The starting design is a nanobody that lies against helices of MntR, a transcriptional regulator from Bacillota. All structures and outcomes here are computed rather than measured, with a model's interface score standing in for binding.

Target sequence: MQMNESAENYLETILILSKRLPVVRSVDIAAEMNFKKSSISVAMKHLRENGYIKVSEAGFITLTKRGLSIAEMIYERHTFLTGWLTALGVDHETAAKDACRMEHVISPDSFAAIKHFVTKSGPEH

Starting nanobody: QLQLVESGGGLVQAGGSMRLSCAASRNTLRFLVGWHRQAPGKQRELVAKILGTYTDYADSVKGRFTISRDNTKNTVYLQMNSLKVEDTAVYYCAARGIVSGPSYWGQGTQVTVSS

Computed backbone of the complex, before any changes:
């Protein structure tokens, strides 16, 4: 089954939370995304069954290698696109919302081209 | 016009940690900011870069160095952990607008890692 945008958002959220929390639980995801716990439970079951996450006996959620690869890709796109739009003068809130929409749909070739153009810098001459 | 001043360098034992600061004369959100280093007799190399919250690192420092930004202080940091003798260099903060324009450089701060 192909990964959908909703699943990518969950994986990215788990990665973000893992950077600032010692453990990640479904309640942390629910709070971060402002979703009902029942919706999170269904999503976590789907992600676990498809090999993107693991859930410990204590309910601690971790990304598998496959889940981490997707989460890191989306996180890079989000942070880069937000930074790029903000640097172009877009209000930060708007930039983050637009980045969130763009990060799931932009092709790898287009993302790489934009990133290389924006962040290229040669050695100091 | 953007002015950059590095601080925080000095002498540290191998395996130790150090944090460099790059104080900017104004907000750097519209700039690609990078830390570069130059060891004696070597070419200057990019170590880390930041754009907004986007970060990227040279392979030689991944996992050991962290670039970050405090926008309330107009300051970009380089946290250096697990330092090695080969990290000994003058470290420079640099910034470039992502639309055309000049690069701005600080004067550098010396980091010396002793064995």
């Amino acid at each position: 089954m192909q990964m959908n945008e909703s699943a990518e958002n969950y994986l990215e959220t788990i990665l973000i939370l893992s950077k600032r929390l010692p453990v990640v639980r479904s309640v942390d995801i629910a709070a971060e995304m402002n979703f009902k716990k029942s919706s999170i439970s269904v999503a976590m079951k789907h992600l676990r069954e498809n090999g993107y996450i693991k859930v410990s006996e204590a309910g601690f959620i971790t990304l598998t290698k496959r889940g981490l690869s997707i989460a890191e890709m989306i996180y890079e796109r989000h942070t880069f696109l937000t930074g790029w739009l903000t640097a172009l003068g877009v209000d930060h809130e708007t930039a983050a919302k637009d980045a969130c929409r763009m990060e799931h749909v932009i092709s790898p070739d287009s993302f790489a081209a934009i990133k290389h153009f924006v962040t290229k810098s040669g050695p100091e001459h | 016009q953007l002015q950059l001043v590095e601080s925080g360098g000095g002498l540290v034992q191998a395996g130790g940690s150090m944090r460099l600061s790059c104080a900017a004369s104004r907000n750097t959100l519209r700039f690609l900011v990078g830390w570069h280093r130059q060891a004696p007799g070597k070419q200057r190399e990019l170590v880390a870069k930041i754009l907004g919250t986007y970060t990227d690192y040279a392979d030689s420092v991944k996992g050991r160095f962290t670039i970050s930004r405090d926008n309330t202080k107009n300051t970009v940091y380089l946290q250096m952990n697990s330092l090695k003798v080969e990290d000994t260099a003058v470290y420079y903060c640099a910034a470039r607008g992502i639309v055309s324009g000049p690069s701005y450089w600080g004067q550098g701060t010396q980091v010396t890692v002793s064995s």

Residues are numbered sequentially along each chain, not by an antibody scheme. In the binder's CDR1, L29, R30 and L32 meet target T86, A87 and T119, respectively. In CDR2, L51 rests on target F80 and G83, while Y54 spans target E76, T79, F80 and K115. In CDR3, R96 hydrogen-bonds to the target backbone at V118 and K120, and I98 lies against target A87, L88 and V118. Each candidate is made from, and compared with, the best design so far, called the reference.

The first candidate carries Y54I, replacing the tyrosine that touches target E76, T79, F80 and K115. It is far inferior by the score and has no reliable predicted pose. A short, branched side chain probably cannot cover the surface that the ring spans.

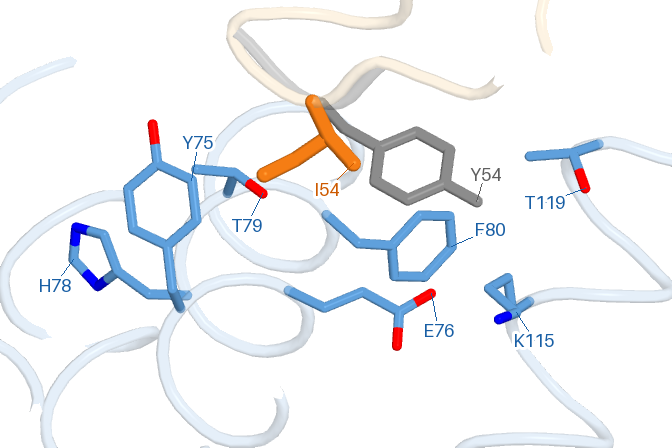
Y54I laid onto the reference pose, with the old side chain gray, the new one orange and target residues, including E76, F80 and K115, blue. Here and below, any dashes link polar atoms that lie close in one sampled model; the text counts only contacts that most of the models share.

The mutation L51I changes the leucine resting on target F80 and G83 to its isomer. The candidate is inferior by the score, and its placement is uncertain. Since hydrophobicity hardly changes, the likely cause is shape: isoleucine branches closer to the backbone.

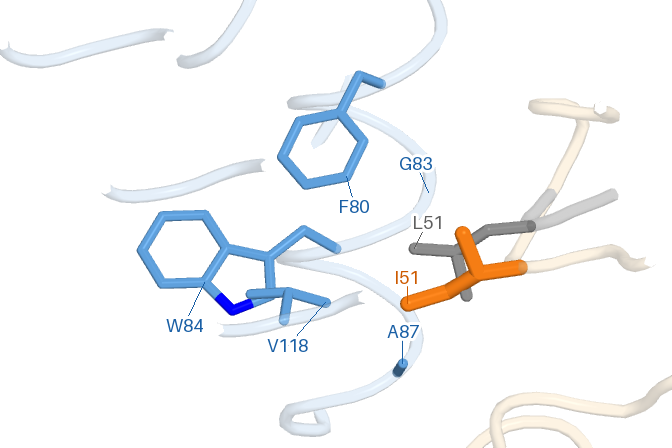
L51I beside target F80, G83 and W84.

Binder R30 touches target A87 and hydrogen-bonds to its backbone. The R30L candidate is far inferior by the score, with no dependable pose. Leucine lacks arginine's reach, charge and hydrogen-bond donors, any of which might matter here.

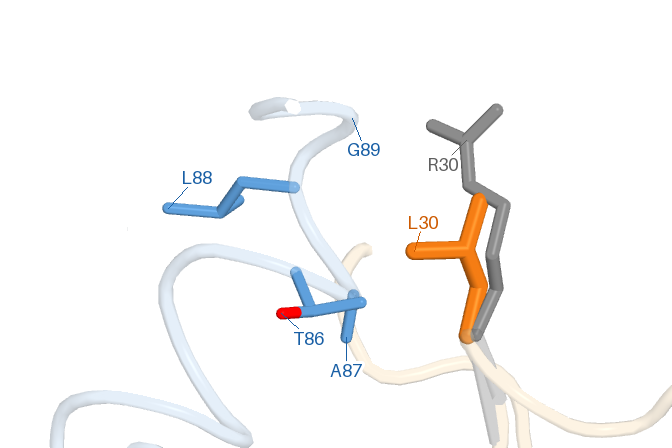
R30L laid onto the reference pose near target T86, A87 and L88.

Next, L51Y puts an aromatic ring where leucine meets target F80 and G83. By the score, the result is much inferior. No trustworthy contacts emerge, but tyrosine may be too bulky for the shallow hollow that a glycine leaves on a helix.

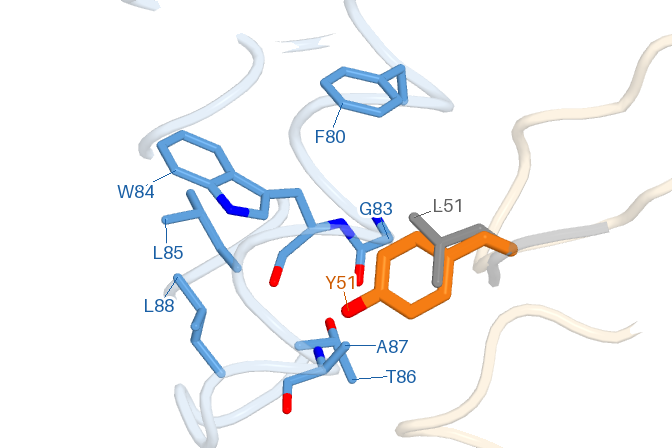
L51Y laid onto the reference pose near target F80, G83 and A87.

The mutation L32F enlarges the CDR1 leucine that leans on target T119. This candidate is inferior by the score and cannot be placed with confidence. The rigid ring may crowd a contact that leucine makes comfortably.

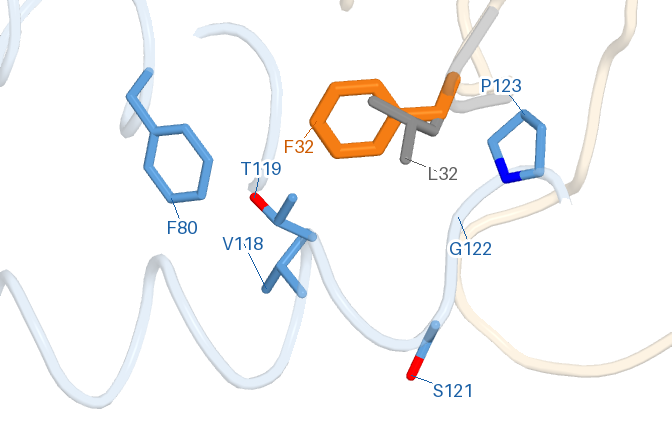
L32F near target V118, T119 and S121.

One candidate combines Y54W with S103G. The tyrosine touches target E76, T79, F80 and K115, whereas the CDR3 serine has no consistent contact. The pair is superior by the score and becomes the reference. W54 keeps the tyrosine's partners, reaches target T119 and hydrogen-bonds to target E76, while G103 only grazes target P123 and E124. Elsewhere, binder R96 gains contact with target P123, and binder R30 loses its hydrogen bond. The indole's broader face and NH donor plausibly help, although this comparison cannot separate the two mutations.

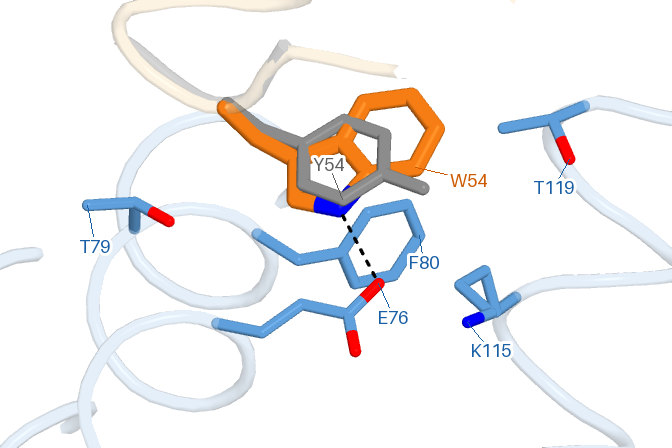
Y54W among target E76, T79, F80, K115 and T119.

The pair R30G and W54R removes the side chain touching target A87 and replaces the indole bonded to target E76. It is far inferior by the score, leaving no credible pose. Arginine could in principle pair with glutamate, but may cover the patch poorly, and glycine may loosen CDR1. Neither mutation can be blamed alone.

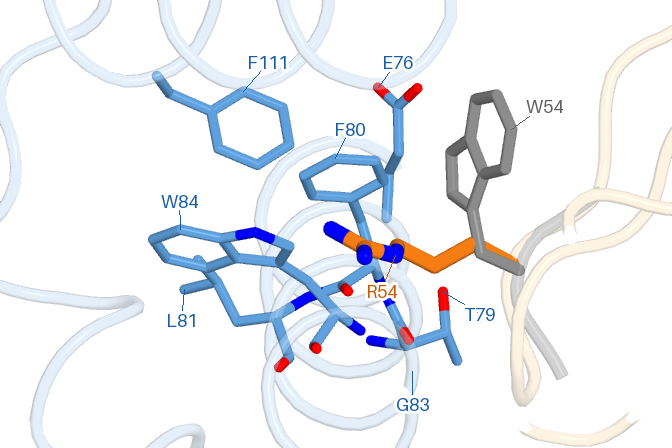
W54R laid onto the reference pose near target E76, T79 and F80.

The reversion W54Y keeps binder G103 but exchanges the tryptophan that covers target E76, T79, F80, K115 and T119. It is inferior by the score. Tyrosine loses the E76 hydrogen bond and the T119 contact while retaining the rest. This isolates a benefit of tryptophan, probably arising from those extra interactions.

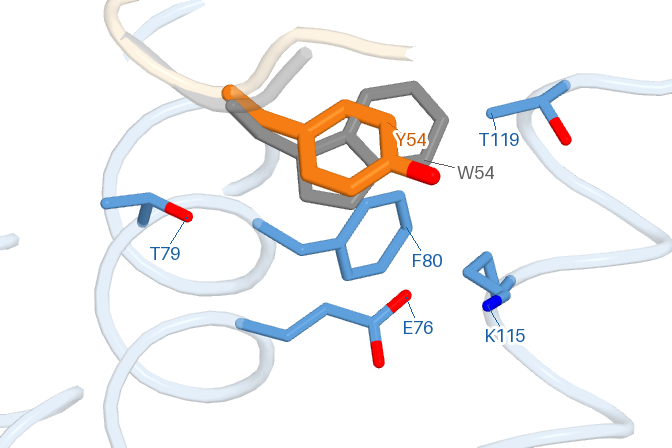
W54Y beside target E76, F80 and T119.

In the reference, binder R96 hydrogen-bonds to the target backbone at V118 and S121 and touches target P123. Mutating it, as R96L, gives a candidate that is greatly inferior by the score and has no secure pose. Arginine suits the exposed carbonyls at the end of a helix, and leucine presumably leaves them without a partner.

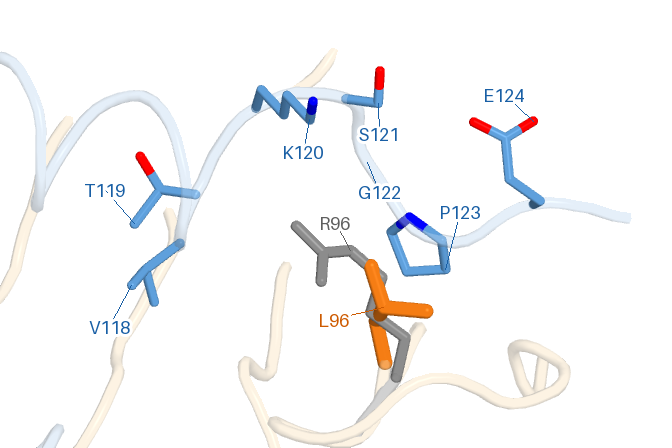
R96L laid onto the reference pose near target V118, S121 and P123.

The mutation I98G removes a CDR3 side chain that now nestles against target W84, A87, L88 and V118. By the score it is far inferior, and the binder's position is unresolved. Glycine probably leaves this hydrophobic patch uncovered and may also make the loop more mobile.

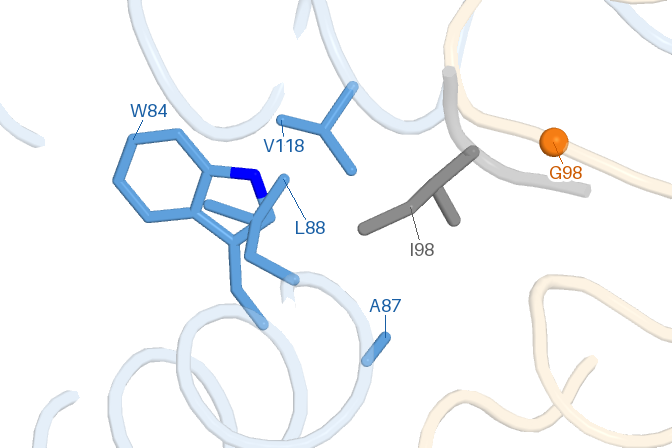
I98G facing target W84, A87, L88 and V118.

In CDR2, K49S shortens a lysine that hydrogen-bonds to the backbone of target T119. The candidate is superior by the score and becomes the reference. S49 makes no lasting target contact, and binder R96 loses its contact with target P123, so the contacts do not explain the gain. Possibly the cost of confining a charged lysine outweighs its hydrogen bond.

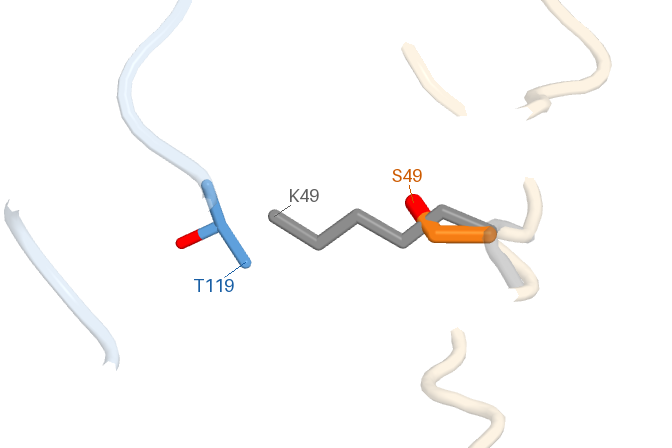
K49S near target T119.

The mutation P102R replaces a CDR3 proline that has no regular partner on the target. It is superior by the score and is carried forward. R102 has no regular partner either, and binder I98 loses contact with target V118. An indirect effect on loop shape or charge is possible, but the contacts offer no explanation.

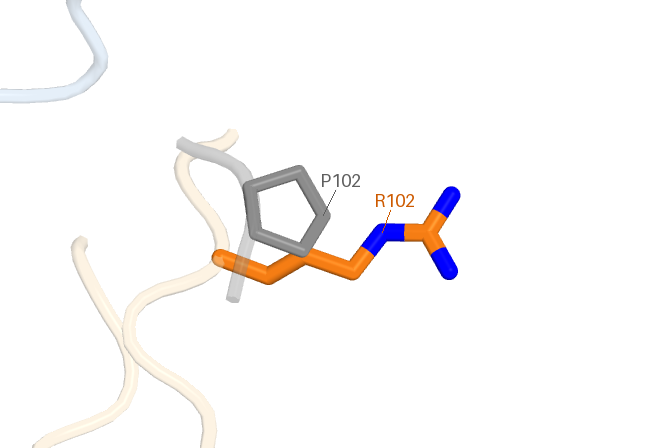
P102R, with no target residue close enough to be drawn.

Another candidate joins L51F to W54Y. The leucine now touches target F80, G83 and W84, and the tryptophan bonds to target E76 while covering the adjoining patch. The combination is far inferior by the score and yields no reliable pose. W54Y alone costs less in the earlier background, which suggests that phenylalanine adds crowding, though its effect is not isolated.

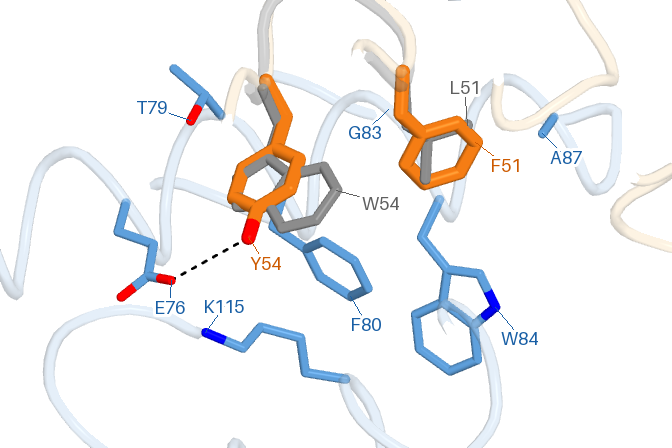
L51F and W54Y beside target E76, F80, G83 and W84.

The mutation Y104N alters a CDR3 tyrosine without persistent target contact. The candidate is about equal by the score, so the reference keeps Y104. N104 merely brushes target P123, suggesting that the interface depends little on this side chain.

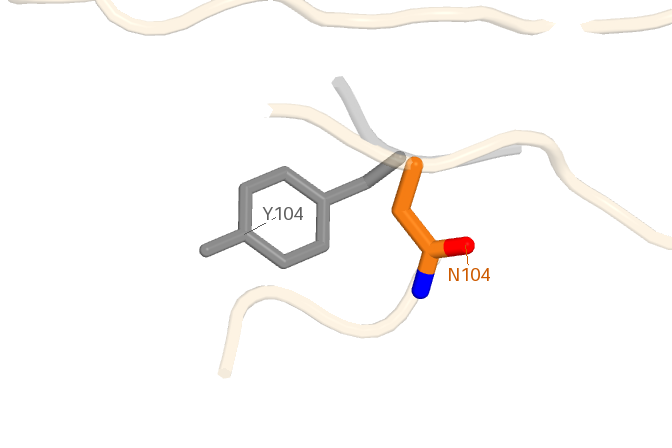
Y104N, with no target residue near enough to appear.

With L32N, a polar amide replaces the leucine against target T119. The result is inferior by the score. Asparagine only skims target V118 and T119. Taken with L32F, this suggests that the position favors a nonpolar side chain of moderate size.

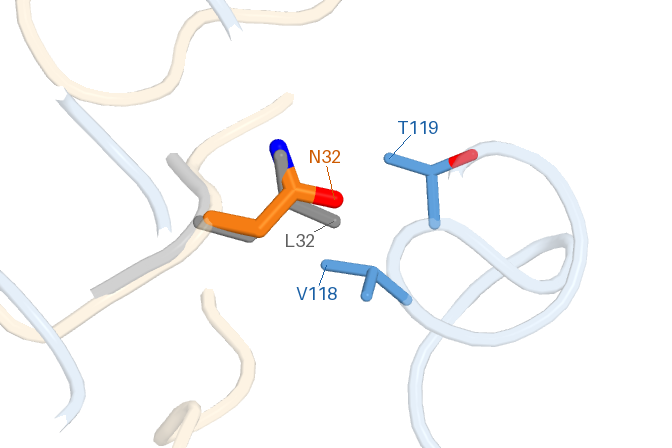
L32N beside target V118 and T119.

The mutation W54Y is now made alongside binder S49 and R102, where tryptophan still contacts target E76, T79, F80, K115 and T119. It is inferior by the score. Tyrosine touches only E76, T79 and F80 and lacks the hydrogen bond, so the indole's advantage appears to persist in this background.

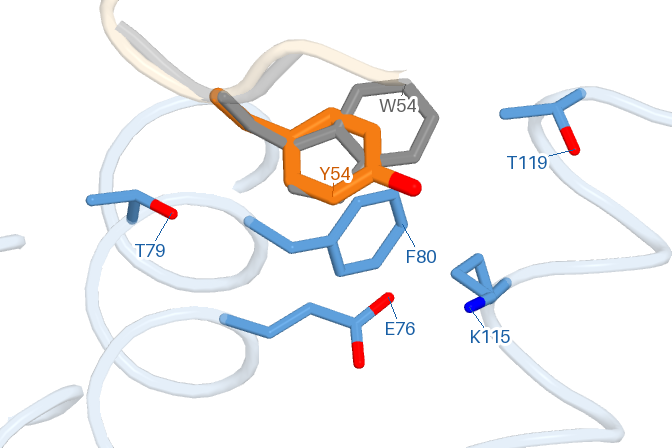
W54Y among target E76, T79, F80, K115 and T119.

The mutation L51S puts a small polar residue in place of the leucine on target F80, G83 and W84. This candidate is far inferior by the score, with no well-defined pose. Serine probably supplies too little nonpolar surface, and the other substitutions here imply that size and branching matter as well.

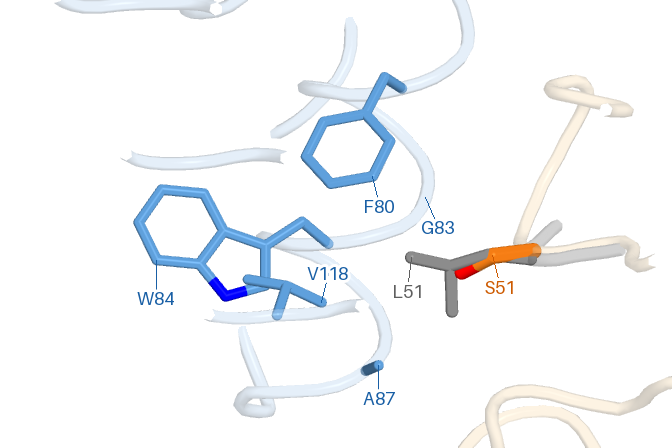
L51S laid onto the reference pose near target F80, G83 and W84.

The best design overall carries K49S, Y54W, P102R and S103G. It is far superior to the start by the score, and its interface is predicted with confidence.

Final nanobody: QLQLVESGGGLVQAGGSMRLSCAASRNTLRFLVGWHRQAPGKQRELVASILGTWTDYADSVKGRFTISRDNTKNTVYLQMNSLKVEDTAVYYCAARGIVSGRGYWGQGTQVTVSS

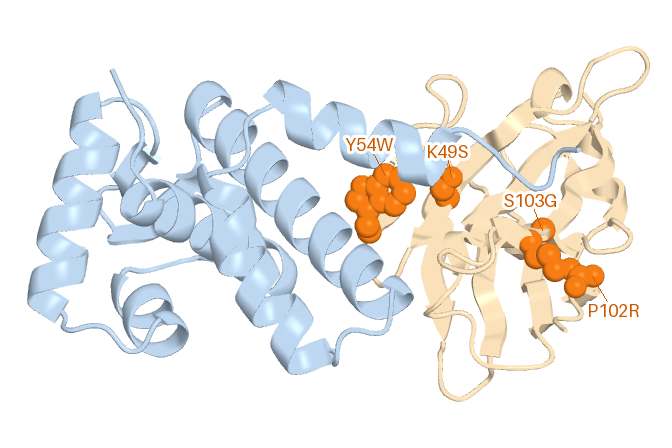
The final complex, with the target pale blue, the binder pale orange and the side chains that differ from the start as orange spheres.

Against MntR, the predictions favor a binder that covers the helical surface with closely fitted nonpolar side chains and adds hydrogen bonds at its edges. Binder position 54 does best with tryptophan, which reaches from target T79 and F80 to K115 and T119 while bonding to E76. Position 51 favors leucine over target F80, G83 and W84. Position 98 favors a hydrophobic side chain such as isoleucine against target A87 and L88, and position 96 an arginine that can bond to the backbone of target V118. Around these, binder R30, L32, V99 and the framework residue W105 rest on target A87, T119, L88 and P123, respectively.

The predictions also prefer serine at binder position 49 and arginine at 102, although neither makes steady contact. They argue against giving up the indole at 54, changing the size or branching of the leucines at 32 and 51, replacing R30 or R96 with leucine, and stripping the side chain from position 98.